# Mutating a nanobody against a HEAT repeat protein

The nanobody in this study covers a largely helical surface on a HEAT repeat domain-containing protein from Chloroflexota. Hydrophobic and aromatic side chains lie among charged ones there, and the site extends into a loop near the end of the chain.

Target sequence: MTNRRLVEYHIERLKNKNPEVRKKSIEELRLLNDPAALPALEQVFRTDPEEEVRVAAQAAGREIYFNNRSKP

Starting nanobody: QVQLVESGGGLVQAGGTLKLSCAASGSTSNIAAMAWYRQAPGKQRELVASIDMFGGTKYADSVKGRFTISKDNAENTLYLRMNSLKPEDTAVYYCKADVWLSGGEYDYWGQGTQVTVSS

Modelled complex:
């Protein structure tokens, strides 16, 4: 019963001042593959000051989105 | 709950341009994707274009290069700009929203707007 807690932990770290921490947490959210992360990843994609972070959030978010669709 | 209201349909000459709008209201923060579908008489409803929450777009081959989907996130309004219209684009156009909630995925549809392209 730790995956949702890990998702919440990494969502909070998307607010970290260090872009390397934000990128690492995006990768962890991608691996956890929980759609609960999607709103936070969208926010990062639209507003993060670092292009590399925005690109990572977009890629991870799209992967989670398509992996979790119940309709084709 | 999400409500979708389409507008901008009508009668247009071949080669013309229309811009469809779909205003979304309600619990719009949970919309994972929005799309335009169309249904001509006697045909199955088909995807025209979609846009996901991360900005990825998808187009039917028959409309690529002529139609552009976009979304104004501040106004929660989906658009379809249709250029170089052909008679075969004649259909009822429907707005769709894919909403994800903790209880599952839900589809919401608008009532549709008629587009008629005369030769």
């Amino acid at each position: 019963m730790t995956n949702r807690r890990l998702v919440e932990y990494h969502i909070e770290r998307l607010k970290n001042k260090n872009p390397e921490v934000r990128k690492k947490s995006i990768e962890e959210l991608r691996l956890l593959n929980d759609p609960a992360a999607l709103p936070a990843l969208e926010q990062v994609f639209r507003t993060d000051p670092e292009e590399e972070v925005r690109v990572a959030a977009q890629a991870a978010g799209r992967e989670i989105y398509f992996n979790n669709r119940s309709k084709p | 709950q999400v409500q979708l209201v389409e507008s901008g349909g009508g009668l247009v000459q071949a080669g013309g341009t229309l811009k469809l709008s779909c205003a979304a209201s309600g619990s719009t923060s949970n919309i994972a994707a929005m799309a335009w579908y169309r249904q001509a008489p006697g045909k199955q409803r088909e995807l025209v274009a979609s846009i996901d929450m991360f900005g990825g777009t998808k187009y039917a081959d028959s409309v690529k290069g002529r139609f552009t989907i976009s979304k104004d996130n501040a106004e929660n309004t989906l658009y379809l700009r249709m250029n170089s219209l052909k008679p075969e684009d004649t259909a009822v156009y429907y707005c769709k929203a894919d909403v994800w909630l903790s209880g599952g995925e839900y589809d919401y549809w608008g009532q549709g707007t008629q587009v008629t392209v005369s030769s």

All structures and binding outcomes here come from computation, and none has been measured. Residues are numbered sequentially along each chain, without an antibody numbering scheme.

At the start, the binder's CDR2 loop sets F54 among the target's L38, L41, E42, F45, Q58, G61 and R62, while binder D52 forms a salt bridge with target R62. From CDR3, W100 lies against target P35, L38, Y65, N68 and R69, and E105 and D107 reach the target's loop. Each step mutates the baseline, meaning the best binder so far, and is compared with it.

## Step 1: F54W

Following F54W, the complex is predicted to be much less stable. The CDR2 phenylalanine fits between the target's helices, with its backbone hydrogen bonded to target Q58. With tryptophan, the binder cannot be placed reliably. The larger indole ring probably exceeds the available space.

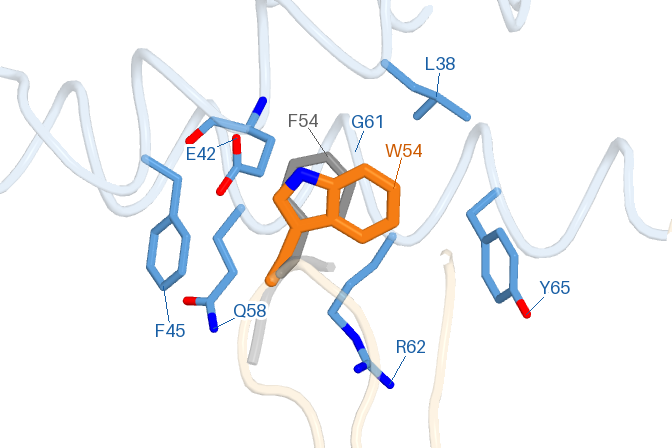
F54W beside target L38, F45, Q58 and R62, with the old side chain gray, the new one orange and target residues blue. Throughout, dashed lines are the polar contacts of just the one model drawn; the discussion ignores those that don't recur across predictions.

## Step 2: F54W, G55F and E105D

This variant is predicted to engage the target far less strongly than the baseline does. Binder G55 originally grazes target F45, and binder E105 hydrogen bonds to target S70, but the variant has no dependable binding geometry. Since F54W alone is similarly damaging, we learn little about its companions.

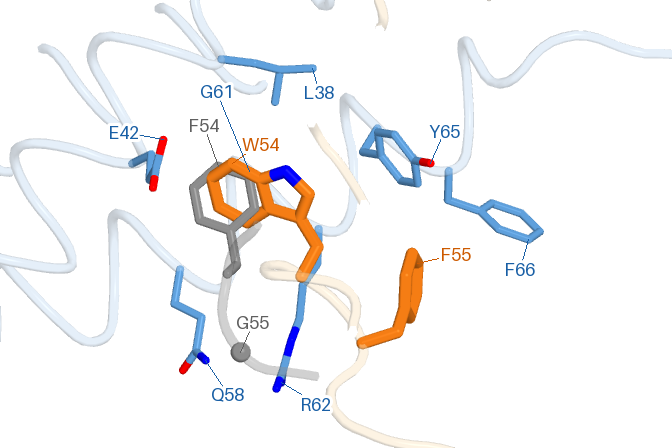
F54W and G55F near target L38, E42, R62 and F66.

## Step 3: W100F and E105Y

The W100F, E105Y variant shows improved predicted binding and becomes the baseline. In CDR3, F100 keeps the tryptophan's target partners: P35, L38, Y65, N68 and R69. Y105 still rests against target R69 and S70, though without the glutamate's hydrogen bonds.

Target Y65 also gains a contact with binder A33 and a hydrogen bond with binder D98. The smaller ring may let the binder settle closer, but this step cannot separate the two mutations.

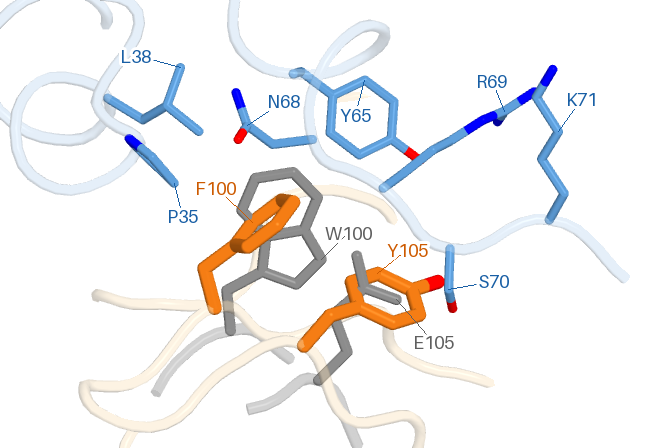
W100F and E105Y with target P35, L38, Y65, R69 and S70.

## Step 4: A33S and M53F

Versus the baseline, A33S with M53F is predicted to bind far worse. Binder A33, in CDR1, lies against target Y65, and binder M53 against target L38 and E42. The variant's position is too uncertain to read contacts from. Either the added hydroxyl or the rigid ring could be responsible.

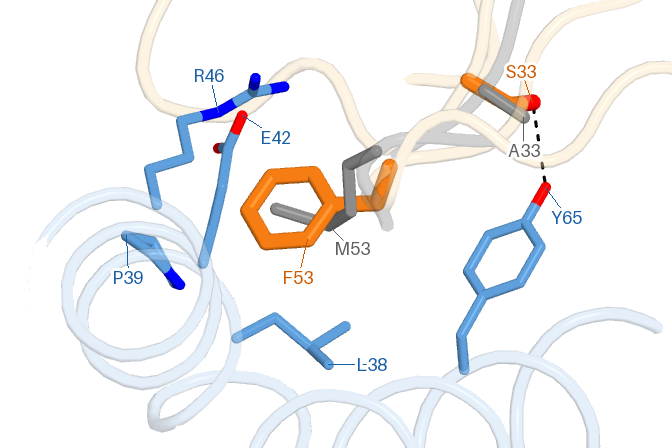
M53F and A33S near target L38, E42, R46 and Y65.

## Step 5: Y105E

The point about Y105E is that it leaves the predicted interaction about the same. Glutamate restores the hydrogen bonds to target S70 and keeps contact with target R69, apparently a fair exchange for the ring. This variant differs from the start only by W100F, which points to that mutation as the source of the gain in step 3. The baseline keeps Y105.

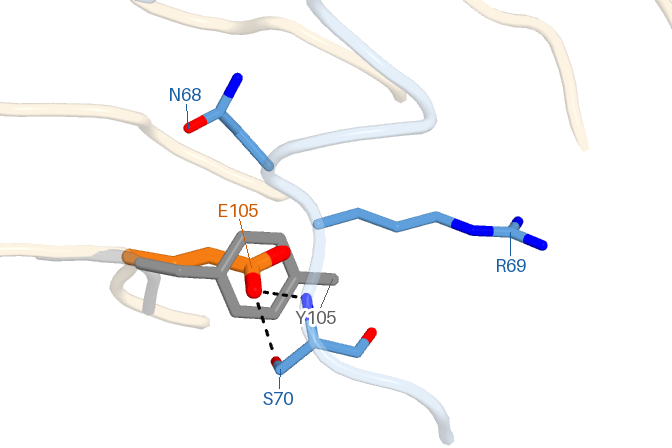
Y105E beside target N68, R69 and S70.

## Step 6: F100L

Following F100L, the modelled complex is about equally stable. Leucine retains target P35, Y65 and N68 but loses L38 and R69, while binder S102 gains a hydrogen bond to target D34. That bond may offset the lost packing, and an aromatic ring seems dispensable here. The baseline keeps F100.

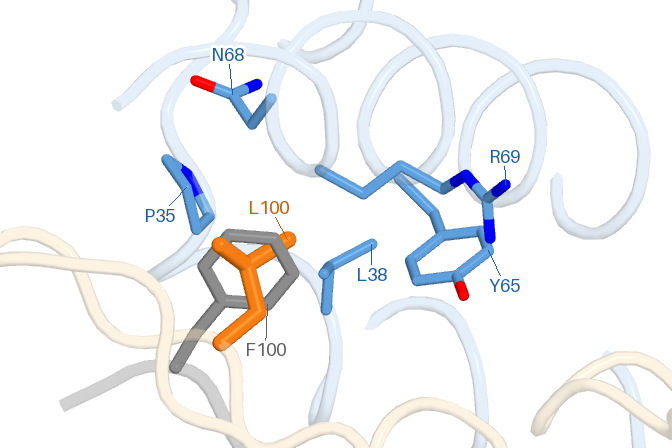
F100L among target P35, L38, Y65, N68 and R69.

## Step 7: D52E, F54W and Y105H

This variant is expected to engage the target much less strongly than the baseline does. It lengthens the acid paired with target R62, enlarges the central ring and replaces the tyrosine beside target R69 and S70. No trustworthy complex emerges, which F54W alone could explain.

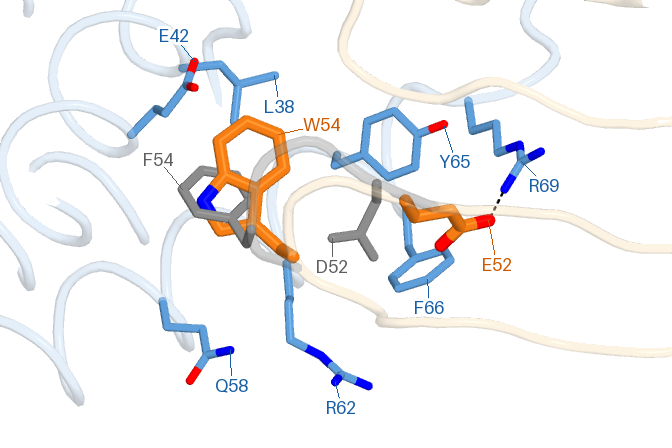
F54W and D52E near target L38, Q58, R62 and Y65.

## Step 8: S29P, F54L and D98E

The triple variant shows greatly reduced predicted binding. The binder shifts, so that L54 leaves the phenylalanine's site for target E51 and V55. Binder E98 pairs with target R62, whereas D98 bonded to target Y65, and the faint contact at binder position 29 moves from target P39 to F45 and R46. Leucine may anchor CDR2 poorly, although any of the three mutations could contribute.

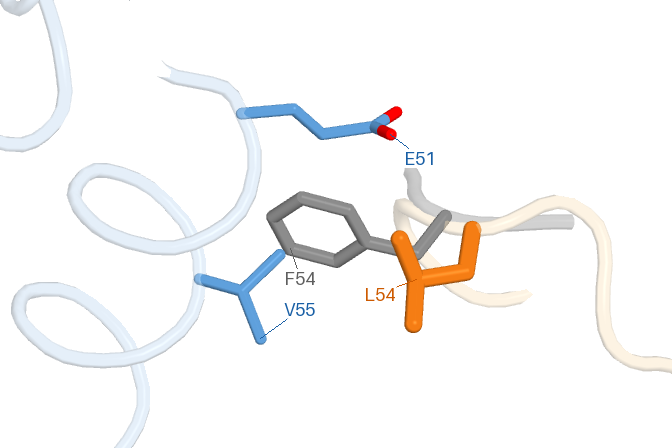
F54L with target E51 and V55, the old binder laid onto the new pose.

## Step 9: G56Q and D98F

Versus the baseline, G56Q with D98F is predicted to bind much worse. Glutamine adds bulk where the CDR2 glycine skims target R62, and phenylalanine cannot make the aspartate's hydrogen bond to target Y65. With no reliable model of the complex, the cause remains open.

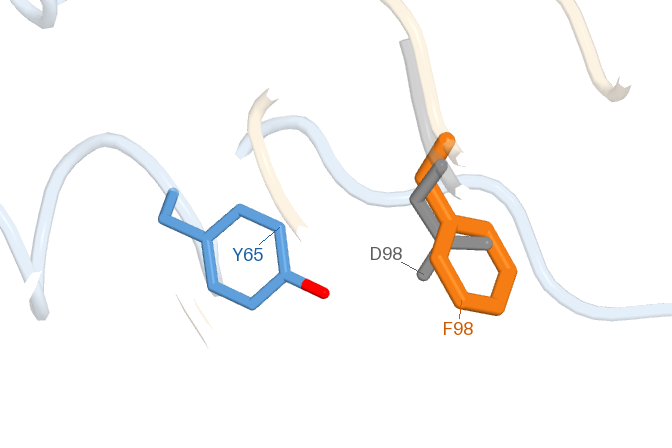
D98F beside target Y65.

## Step 10: F54L and Y105H

What matters about F54L with Y105H is that the pair greatly weakens the predicted interaction. The binder finds no convincing position, so neither its former seat between the target's helices nor its contact with target R69 and S70 can be confirmed. Both leucine variants at position 54 fare badly, suggesting that the site needs a phenyl ring, though F54L is never tested alone.

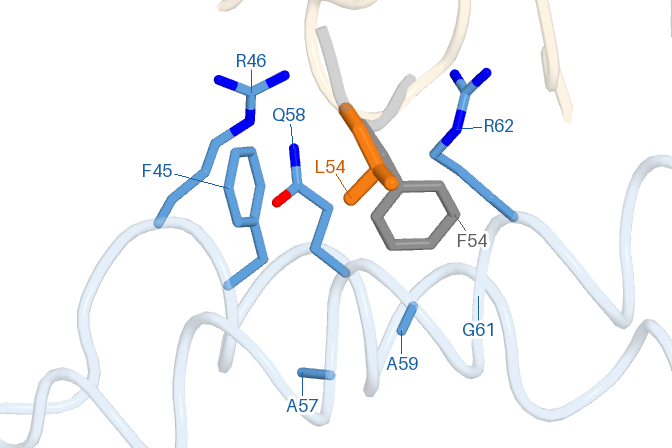
F54L near target F45, Q58, G61 and R62, the variant laid onto the earlier design's pose.

## Step 11: G55D

Following G55D, the complex is predicted to be more stable, and the variant becomes the baseline. The CDR2 glycine has no consistent target contact, whereas aspartate lies against target F45 and forms a salt bridge with target R46. This charge pairing probably explains the gain, even though binder K71 also comes close to the like-charged R46.

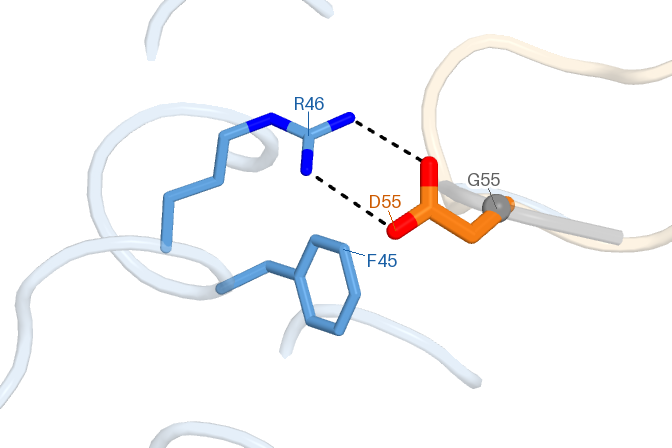
G55D beside target F45 and R46.

## Step 12: G56P and F100R

This variant is predicted to engage the target far more weakly than the baseline does, and its placement is uncertain. Proline restricts the CDR2 backbone near target R62. Arginine puts a positive charge where F100 meets target P35, L38 and Y65, close to the positive R69. Either change is a plausible cause.

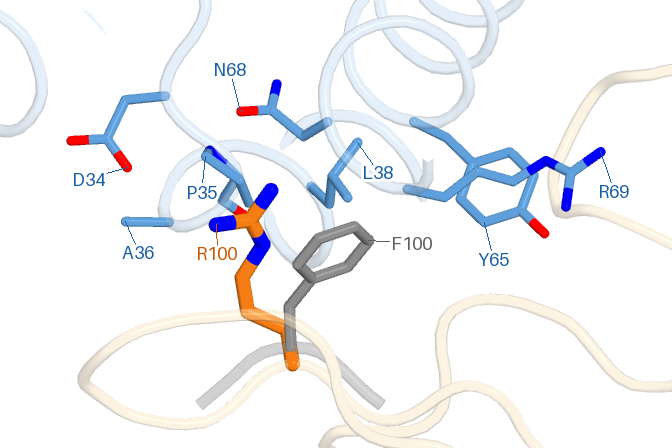
F100R near target P35, L38, Y65 and R69, the variant laid onto the earlier design's pose.

## Step 13: D52N, D55N and D98P

The triple variant shows sharply reduced predicted binding, with no credible bound arrangement. The asparagines remove the charges that pair with target R62 and R46, and proline removes the side chain that bonds to target Y65. Losing both salt bridges is a reasonable explanation, but proline could also distort CDR3.

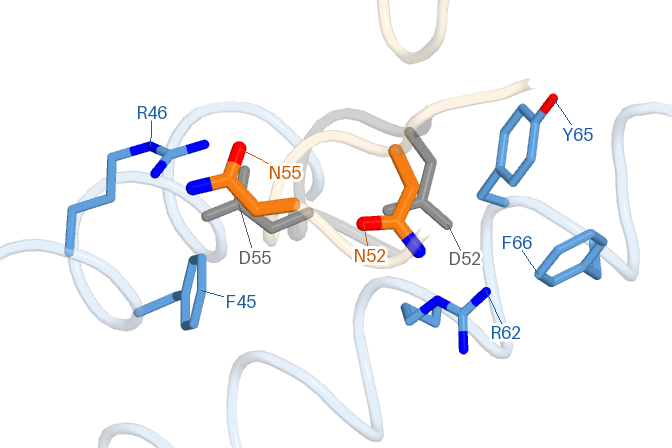
D52N and D55N near target F45, R46 and R62, the variant laid onto the earlier design's pose.

## Step 14: M53S, D98L and Y105E

Versus the baseline, this variant is predicted to bind better, and all three mutations are carried forward. Binder S53 gives up target L38 but keeps E42 and the backbone hydrogen bond to R46. Binder L98 only brushes target Y65, so the aspartate's hydrogen bond appears dispensable, and binder E105 again bonds to target S70.

Binder D52 loses some packing against target R62 but keeps its salt bridge. Binder K71 no longer sits close to target R46, which may relieve repulsion. No single mutation can be credited.

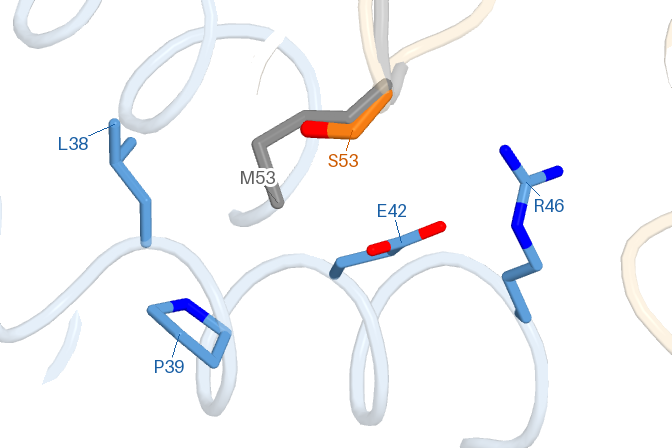
M53S with target L38, P39, E42 and R46.

## Step 15: S53Y

The thing to know about S53Y is that it greatly weakens the predicted interaction. Tyrosine keeps serine's contacts with target E42 and R46, so the explanation seems to lie elsewhere. Binder K71 and K96 approach target R46 and R69 respectively, bringing like charges together. Although binder L98 now meets R69, binder F100 loses it and binder E105 loses packing against target S70. The bulky ring may tilt the whole binder.

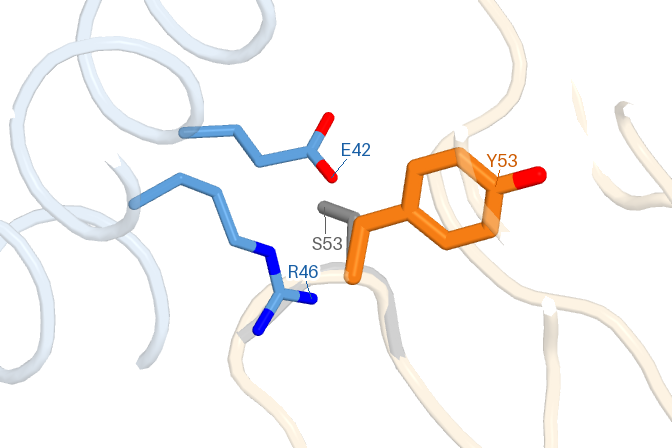
S53Y beside target E42 and R46.

## Step 16: G56E

Following G56E, the modelled complex is much less stable. Where glycine scarcely reaches target R62, glutamate presses against it and forms a salt bridge, and the backbone of binder F54 also bonds to it. However, binder D52 loses its own bridge to R62. The new pairing seems a poor substitute for the one it displaces.

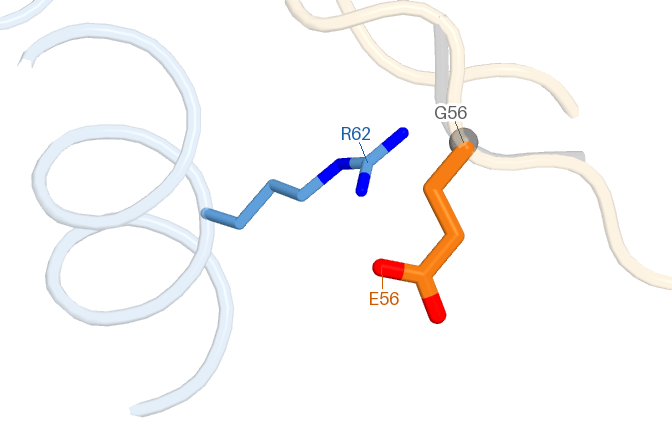
G56E beside target R62.

## Step 17: S29A

The S29A variant is expected to engage the target about as strongly as the baseline does. Serine and alanine both make only glancing contact with target P39, so this CDR1 hydroxyl probably contributes little. The baseline keeps S29.

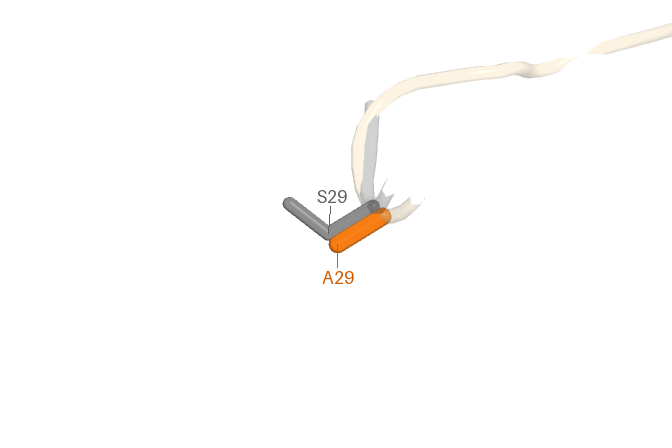
S29A, with no target residue close enough to be drawn.

## Step 18: G56A

The G56A variant shows reduced predicted binding, a smaller loss than with G56E. Alanine contacts target R62, and again binder F54 gains a backbone hydrogen bond to that arginine while binder D52 loses its salt bridge. Since a methyl group is enough to cause this, glycine's small size or backbone freedom probably preserves the original pairing.

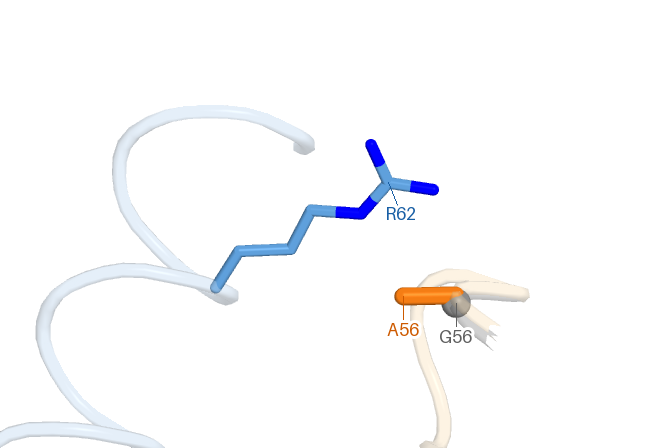
G56A beside target R62.

## Step 19: D52V, S53K and D55L

Versus the baseline, this variant is predicted to bind far worse. Binder V52 keeps target Y65 but cannot pair with R62, and binder L55 leaves target F45 and R46 for R62, Y65 and F66. New salt bridges join binder K53 to target E42 and binder E105 to target R69. They apparently cannot replace the aspartates' bridges, although the three mutations' effects are not separable.

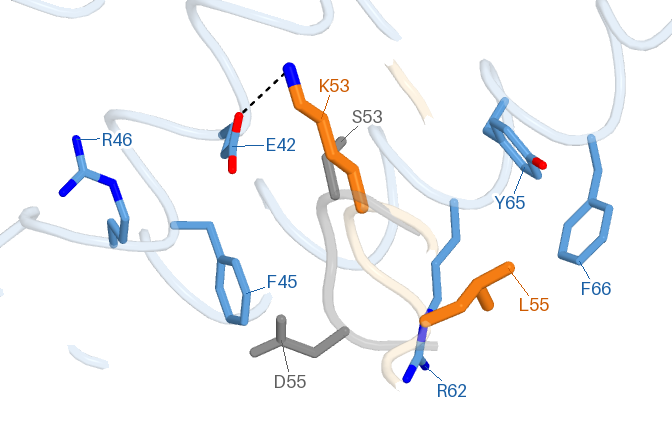
D55L and S53K with target E42, F45, R46, R62, Y65 and F66.

## The resulting design

The best design is the baseline from step 14, which differs from the start by M53S, G55D, D98L and W100F. It is predicted to bind far better than the starting nanobody, and its interface is modelled with confidence.

Final nanobody: QVQLVESGGGLVQAGGTLKLSCAASGSTSNIAAMAWYRQAPGKQRELVASIDSFDGTKYADSVKGRFTISKDNAENTLYLRMNSLKPEDTAVYYCKALVFLSGGEYDYWGQGTQVTVSS

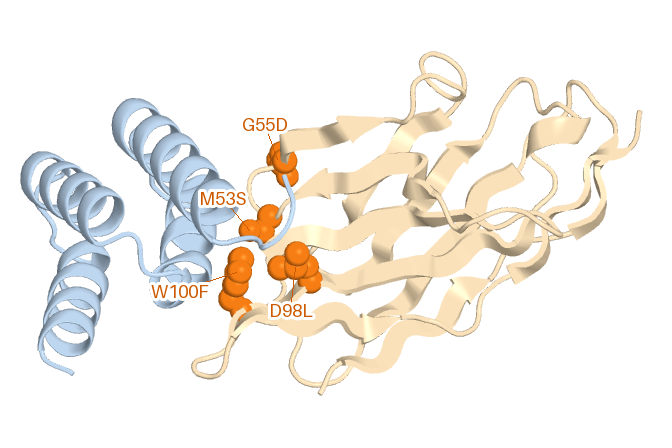
The whole final complex, with the target pale blue, the binder pale orange and side chains that differ from the start as orange spheres.

## What this target wants from a binder

The predictions favor a CDR2 built around phenylalanine at binder position 54, seated among target L38, L41, F45 and G61. Aspartates at binder positions 52 and 55 flank it, pairing with target R62 and R46. Glycine is preferred at 56, and a small serine serves well at 53.

In CDR3, they favor a medium-sized hydrophobic residue at binder position 100, phenylalanine or leucine, against target P35 and Y65. Binder A32 and A33 also cover Y65. Position 105 accepts glutamate or tyrosine beside target R69 and S70, and position 98 need not make a hydrogen bond.

The predictions argue against tryptophan and probably leucine at 54, aromatic bulk at 53, and any of the tested side chains at 56. They also disfavor combinations that remove both CDR2 acids. On this surface, a new salt bridge appears most useful when it leaves the existing ones in place.